The target was the chromosome-partitioning ATPase Soj from Bifidobacterium, or possibly one domain of it: MNTNTKTVAFVNLKGGVGKTTSAIGTAEALTRLGRTVTVRDADPSGAATLWAHKAESAGRPLPFGVEVVNRFTVAAPAEEEWVLIDTPPLQTDLVEAAVDAADLVLLVTTTGPIDLERMLETIRQINKPSSVLLTQTRYGTRSLRHAEEFLAENGLARCQETIPYKEAMRLASDEGRFPSASGYGLIARELSDAFAA

The starting binder was a nanobody, numbered sequentially along its chain: EVQLVESGGGLVQPGGSLRLSCTTSTSINVFFVMGWYRQAPGKQRELVASIIGGKRIYYADSMKGRFTISRDNARNTVFLEMNNLTTEDTAVYYCNAKTAFLRPNKQDYWGQGTQVTVSS

Backbone model:
């Protein structure tokens, strides 16, 4: 039993922003750093569970567990050093339980201005430490720079690293594998540093 | 802006006890790390205890068993209960909080400190 388990909840405002990919990618990256990790699938889509099933069927099982949870099991003790929760849509009892179980909430969003405004409203309602993870980014664009400036001007924490748009990342769940050089290695290091207070 | 206000310091005899309080101007639940540091005259500031993620507690080795950190979310307060105090515990005790831990938006907030003096 690991009494110092670190719990991170991955939250989004709408589908298609890479929330499940971010949970799986971060879990994979933490495992490469030698950490023990479990992913708790609380999303009714079941995308994380399906990903794990495809990986196993292809003879390449994920190096970490993925388990379905409900509002009563999402906060259960874990043996692993890390618990990553792939949350359901907001405004459910399950997302409230997942956020309550978490030490940190990662809000996953793209750089769209409407998405950023909605994210600001959502962060004000989260009574937990939170940080923004920008996904589907394109380096050097005005939209990325604007998003970073918006977050800074509003005093919102973010992951220093962003997750770029890549076609291979979009297809990863269909194949049950995770492409190398995903960007989640940097996210895993930022998380590790933050929890090493 | 975020303000941290310490209280509960003072003069105490060796073997005595004190309870320090640190009250935040905002919801305590948004702080990822809250902790206590101390600085004795002529020494560097050192960590005493911290709460990470609102529930994981760390103590510096010399404080284990004597000091207890806790928090009361409803009162926006973190506490340090200090027992079996010795003259070596004489220092200014500082409350610390971090609201945004990922760079570049890492933010540390410090209180002004409360004096603890342990003497016969």
């Amino acid at each position: 039993m690991n009494t110092n388990t670190k719990t991170v909840a991955f939250v989004n405002l709408k589908g298609g922003v890479g929330k499940t990919t971010s949970a799986i990618g971060t879990a994979e990256a933490l495992t490469r750093l030698g950490r023990t990790v479990t992913v708790r699938d609380a999303d009714p889509s079941g995308a994380a569970t399906l990903w794990a099933h495809k990986a196993e069927s292809a003879g390449r099982p994920l190096p970490f567990g993925v388990e379905v949870v409900n509002r009563f099991t999402v906060a259960a003790p874990a043996e692993e050093e890390w618990v990553l929760i792939d949350t359901p849509p907001l405004q459910t009892d399950l997302v409230e339980a997942a956020v309550d179980a978490a030490d940190l909430v990662l809000l996953v969003t793209t750089t769209g201005p409407i998405d950023l405004e909605r994210m600001l409203e959502t962060i004000r309602q989260i009574n937990k430490p939170s940080s923004v993870l920008l996904t589907q980014t394109r380096y050097g664009t005005r939209s990325l720079r604007h998003a970073e400036e918006f977050l800074a001007e509003n005093g919102l924490a973010r992951c220093q690293e962003t997750i770029p748009y890549k076609e291979a990342m979009r297809l990863a769940s269909d194949e049950g594998r995770f492409p190398s050089a995903s960007g989640y290695g940097l996210i895993a290091r930022e998380l590790s540093d933050a929890f090493a207070a | 802006e975020v303000q941290l206000v310490e209280s509960g310091g003072g003069l105490v005899q060796p073997g005595g006890s004190l309870r320090l309080s640190c009250t935040t101007s905002t919801s305590i639940n948004v702080f990822f790390v809250m902790g206590w540091y101390r600085q004795a005259p002529g020494k560097q500031r050192e960590l005493v205890a911290s709460i990470i993620g609102g529930k994981r507690i760390y103590y510096a080795d010399s404080m284990k068993g004597r000091f207890t950190i806790s928090r009361d979310n409803a009162r926006n307060t973190v506490f340090l209960e200090m027992n079996n105090l010795t003259t070596e515990d004489t220092a200014v005790y500082y409350c610390n909080a971090k609201t945004a831990f990922l760079r570049p938006n890492k933010q540390d907030y410090w209180g002004q400190g409360t004096q603890v003096t342990v003497s016969s």

The site combined the target's strand residues L104 and S131, helix residues A194 and F195, and loops bearing D103, N127 and R158. All three of the nanobody's CDR loops reached it. Nothing was measured in a laboratory: structures and outcomes alike were computed. Each mutant was built from the running best and compared with it.

## Mutant 1: R56→K

In CDR2, R56 lay against the target's N4, D103 and F195 and hydrogen-bonded to the T5 backbone. With lysine, binding was about as likely, by the model, and arginine stayed. K56 kept the T5 bond and formed a salt bridge with D103, perhaps offsetting the lost packing.

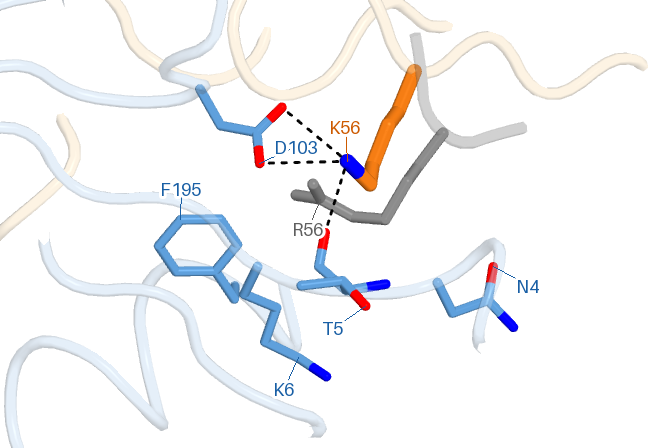
R56→K beside the target's N4, T5, D103 and F195, with the old side chain gray, the new one orange and target residues blue. Each close-up shows one of several predicted models, with close polar atoms joined by dashes; the text follows the consensus of the predictions, so the two can differ.

## Mutant 2: F101→W

F101 in CDR3 rested on the target's L104 and A194. Tryptophan left the predicted chance of binding much the same and was not kept. It met A157 instead, while the binder's R56 lost its bond to T5. The extra bulk apparently bought nothing.

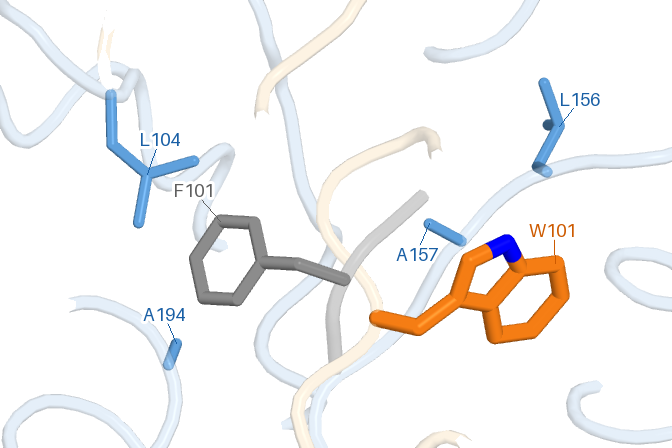
F101→W near the target's L104, A157 and A194.

## Mutant 3: G53→W

G53 in CDR2 only grazed the target's D103. The mutant was less likely to bind, by the model, and was dropped. It had no reliable placement; a large ring may have crowded the loop.

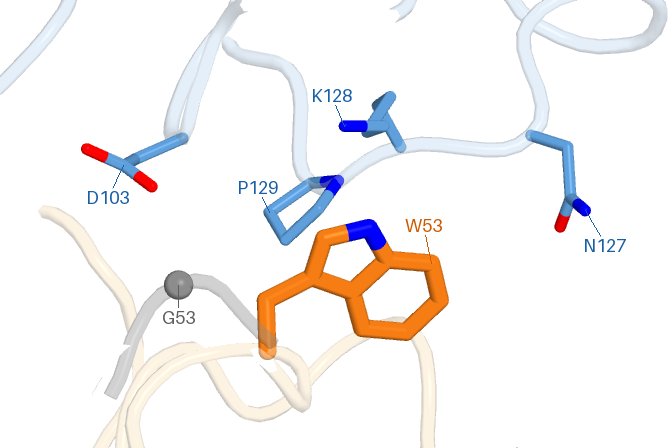
G53→W near the target's D103, K128 and P129.

## Mutant 4: K55→H

K55 in CDR2 hydrogen-bonded to the backbone of the target's A101. The model found histidine about equally likely to bind, so lysine remained. H55 leaned on D103 and bonded to it, seemingly trading one polar contact for another.

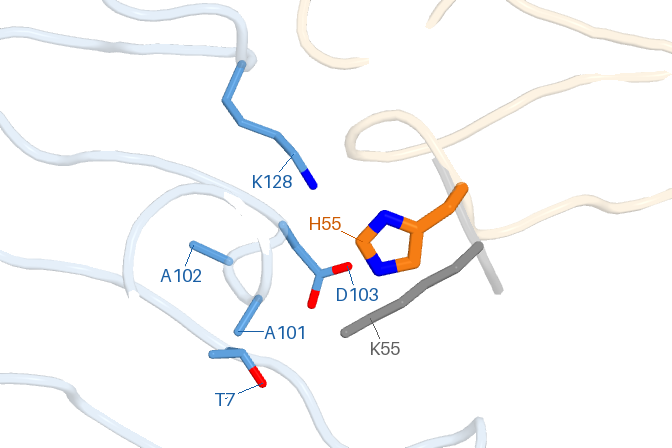
K55→H beside the target's A101 and D103.

## Mutant 5: F32→Y

F32 in CDR1 sat among the target's D103, L104, P129, A194 and F195. Tyrosine made binding far less likely, by the model, and was rejected. The binder's position became uncertain, suggesting that this largely hydrophobic patch could not accommodate an added hydroxyl.

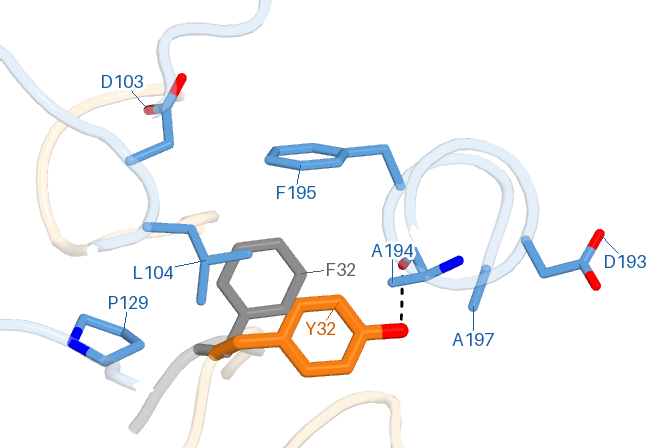
F32→Y among the target's L104, P129, A194 and F195.

## Mutant 6: K55→Y

Tyrosine replaced the lysine that bonded to the target's A101 backbone. By the model, this mutant was less likely to bind, and it was set aside. No dependable pose emerged. Since histidine had been tolerated, the larger, less polar ring was a plausible cause.

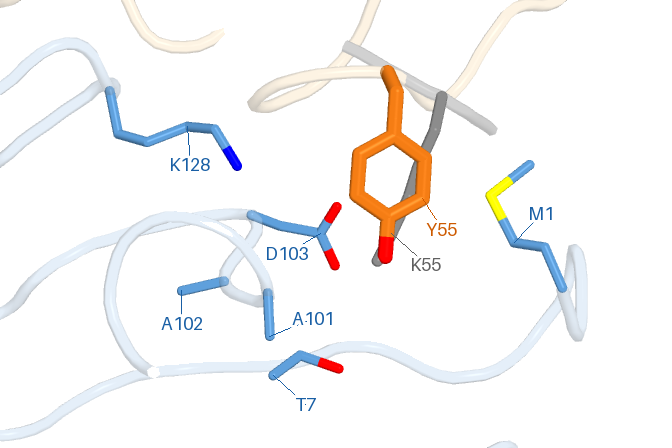
K55→Y near the target's T7, A101 and D103.

## Mutant 7: F32→S

Serine replaced the ring that covered the target's L104, A194 and F195. Predicted binding became far less likely, and phenylalanine stayed. The model could not place the binder with confidence; a small polar side chain probably left the patch unfilled.

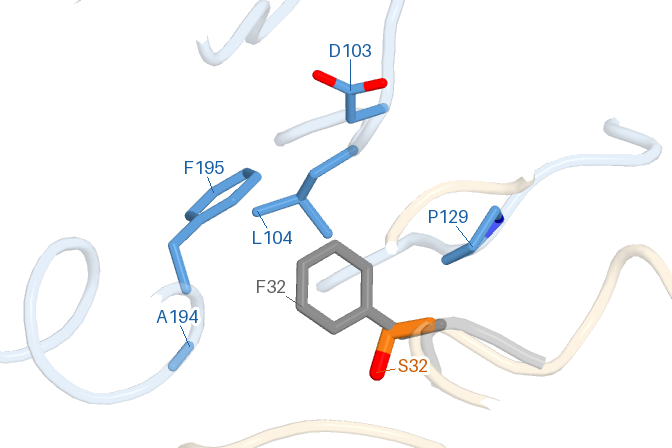
F32→S, with the variant laid onto the earlier design's pose, near the target's L104, A194 and F195.

## Mutant 8: F101→G

This substitution removed the side chain lying on the target's L104 and A194. The mutant was more likely to bind, by the model, and became the running best. G101 merely brushed R158, C159 and E190, but its neighbours gained contacts. The binder's A100 settled on L104 and bonded through its backbone to S131, while its L102 formed a backbone-to-backbone bond with R158. Removing the ring probably let CDR3 lie closer.

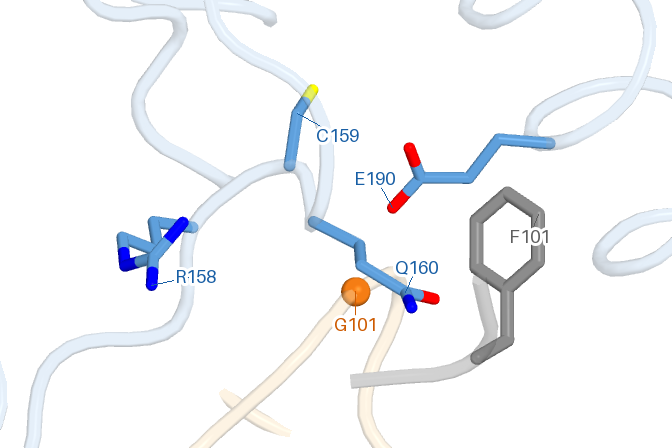
F101→G, with the old binder laid onto the new pose, near the target's R158, C159 and E190.

## Mutant 9: R56→N

R56 now bonded to the backbone of the target's N4 and touched N4 and K6. Asparagine made no clear difference to predicted binding and was not retained. N56 hardly reached N4 and F195, and the pose shifted. The binder's S27 and L102 gained contacts while its N29 lost those with I126, K128 and S130, changes that may have cancelled out.

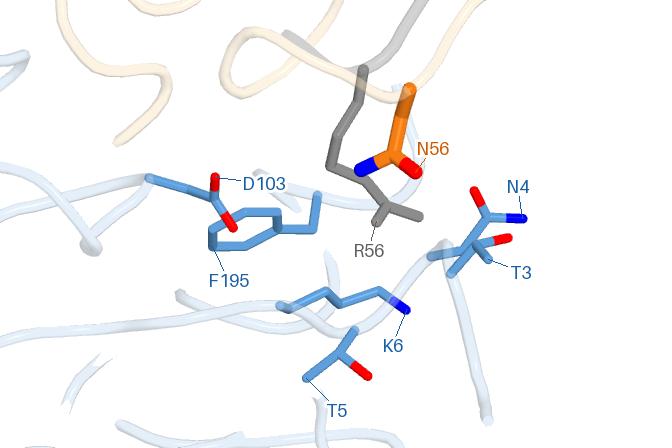
R56→N near the target's N4, K6 and F195.

## Mutant 10: A100→P

A100 in CDR3 touched the target's L104 and made a backbone bond to S131. With proline, the model judged binding less likely, so alanine stayed. The pose was uncertain. Proline lacks an amide hydrogen and restricts the backbone, either of which could have broken the S131 bond.

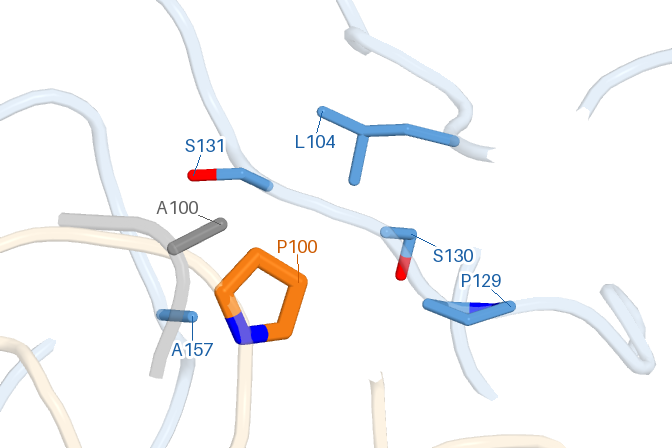
A100→P beside the target's L104, S130 and S131.

## Mutant 11: N105→S

N105 in CDR3 had no lasting contact with the target. The mutant was about as likely to bind, by the model, and was not adopted. Serine also stayed clear of the target, which probably explained the indifference.

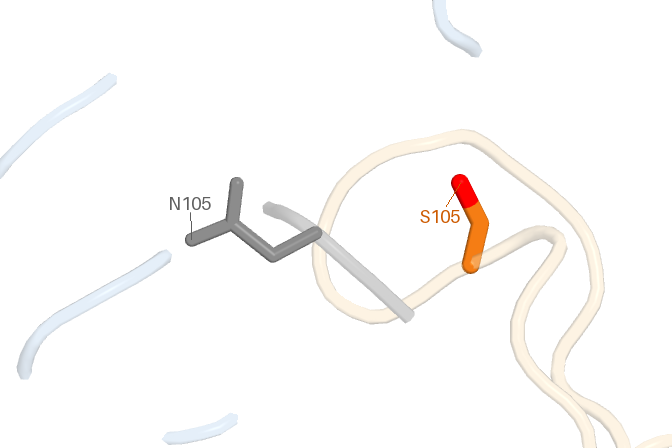
N105→S, with the old binder laid onto the new pose and no target residue close enough to draw.

## Mutant 12: F32→Y

Tyrosine was tried in the G101 background, where F32 touched the target's D103, L104, A194 and F195. Once more the model made binding far less likely, and the mutant was discarded. No trustworthy pose formed, so the altered CDR3 had apparently not eased the hydroxyl's fit.

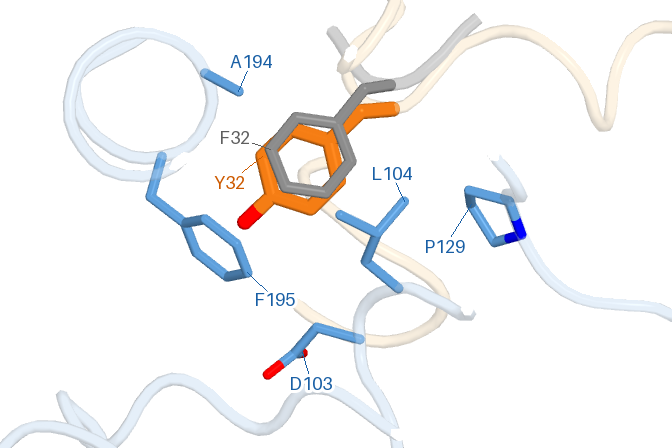
F32→Y among the target's D103, L104, A194 and F195.

## Mutant 13: Y58→N

Y58 in CDR2 made no consistent target contact. Asparagine made the binder more likely to bind, by the model, and was carried forward. N58 just skimmed the target's A197, and the binder's N29 gained a hydrogen bond to N127. The contacts at position 58 did not explain the gain.

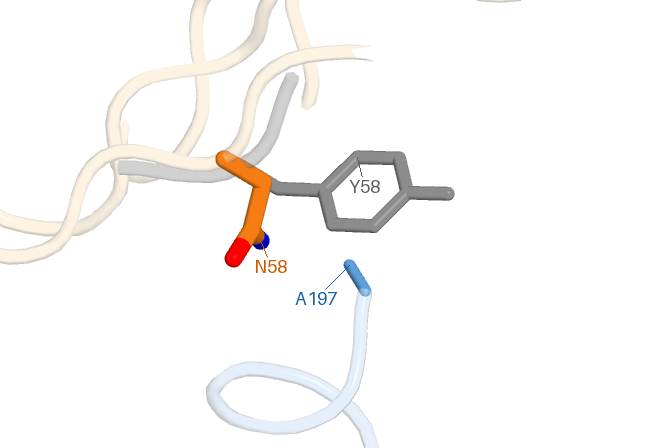
Y58→N near the target's A197.

## Mutant 14: A100→P

In the N58 background, A100 still touched the target's L104 and bonded to S131. The proline mutant was less likely to bind, by the model, and was dropped. P100 met L104, P129, S130, S131 and A157, and the binder's F32 and I52 added contacts. However, the S131 bond vanished, as did the bonds from the binder's N29 to I126 and S130. Extra packing seemed a poor exchange for these bonds.

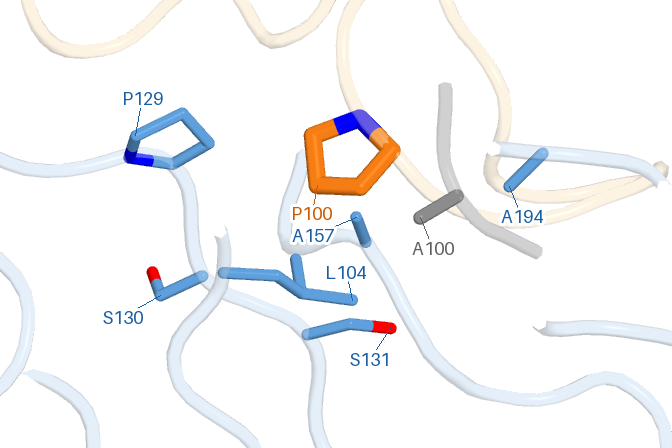
A100→P against the target's L104, P129, S131 and A157.

## Mutant 15: F32→L + R56→N

F32 lay on the target's D103, L104, A194 and F195, while R56 touched N4 and sat near the like-charged K6. Together the substitutions made binding more likely, by the model, and both joined the running best.

L32 kept the hydrophobic contacts without touching D103. N56 stayed on N4 and bonded to D103, as did the backbone of the binder's G54, while its K55 met D103 and bonded to T7. A smaller hydrophobe may have opened D103 to CDR2, and asparagine may have relieved repulsion from K6. Neither could be credited alone, since R56→N had been neutral only in an earlier background and leucine was never tried separately.

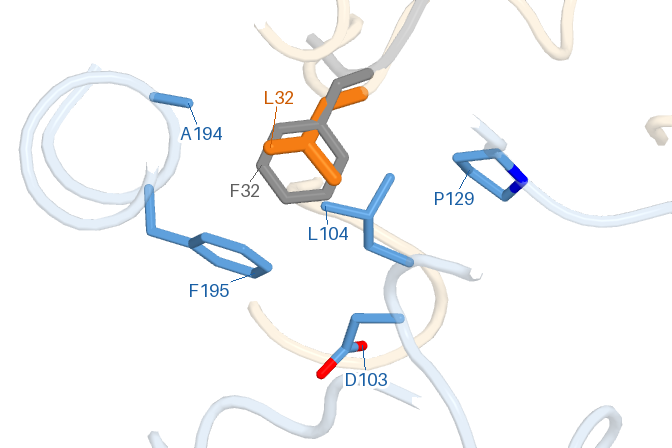
F32→L beside the target's D103, L104, A194 and F195.

## Mutant 16: A100→P

With L32 and N56 in place, A100 held the target's S131 through its backbone. By the model, proline left the mutant far less likely to bind, and it was rejected. P100 touched L104, S130, S131 and A157 without that bond. The binder's N29 again lost its bonds to I126 and S130, and its R71 left P129, suggesting a disturbance well beyond CDR3.

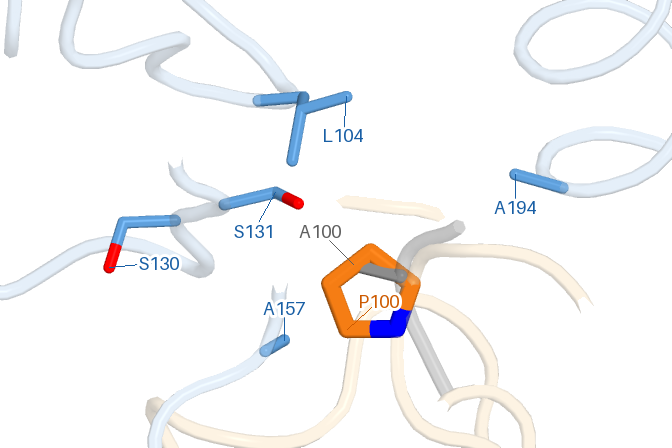
A100→P against the target's L104, S130, S131 and A157.

## Mutant 17: P104→S

By now P104 in CDR3 had no stable target contact. The serine mutant was more likely to bind, by the model, and became the running best. S104 only grazed the target's A152, too little to explain the result; a freer backbone may have helped.

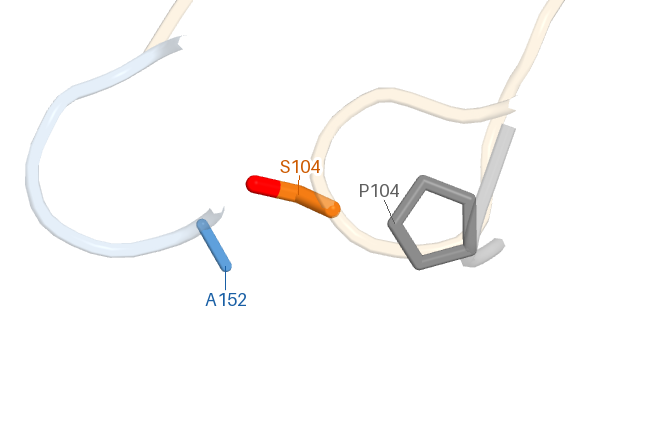
P104→S, with the old binder laid onto the new pose, near the target's A152.

## Mutant 18: G54→V

G54 in CDR2 bonded through its backbone to the target's D103. The model rated the valine mutant less likely to bind, and glycine stayed. V54 kept the bond and added contact with D103 and K128, so no lost contact accounted for the decline. A branched side chain may have strained the loop.

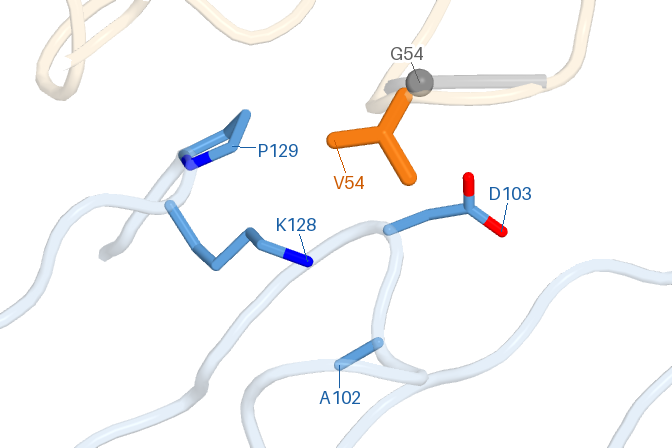
G54→V beside the target's D103 and K128.

## The final design and the target's preferences

Mutant 17 was the overall best, carrying F32→L + R56→N + Y58→N + F101→G + P104→S. It had a confidently modelled interface and was far more likely to bind than the start, by the model.

Its sequence was: EVQLVESGGGLVQPGGSLRLSCTTSTSINVFLVMGWYRQAPGKQRELVASIIGGKNINYADSMKGRFTISRDNARNTVFLEMNNLTTEDTAVYYCNAKTAGLRSNKQDYWGQGTQVTVSS

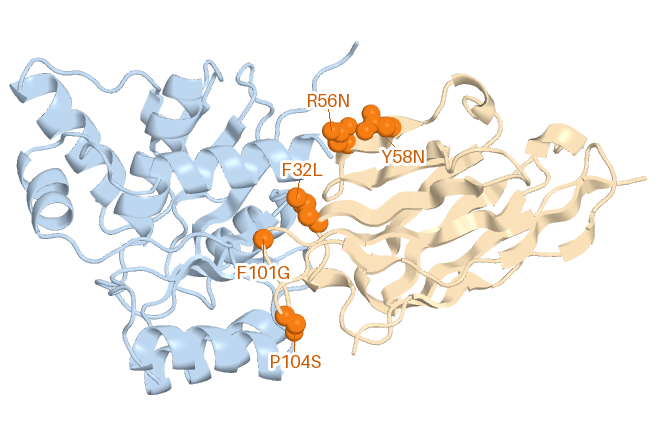
The final complex, with the target pale blue, the binder pale orange and side chains that differ from the start as orange spheres.

The predictions favored a hydrophobic side chain at binder position 32, covering the target's L104, A194 and F195. Phenylalanine served, as did leucine alongside N56. They also favored a compact CDR3, with A100 and G101 apparently letting its backbone bond to the target's S131 and R158. In CDR2, glycines at 53 and 54 and a polar residue at 55 suited the surface around D103, with K55 finally forming a salt bridge to it. The binder's N29, never varied, bonded to I126, N127 and S130. Position 56 tolerated several polar side chains, while N58 and S104 were favored for unclear reasons.

The substitutions to avoid, by these predictions, were tyrosine or serine at 32, proline at 100, tryptophan at 53, valine at 54 and tyrosine at 55.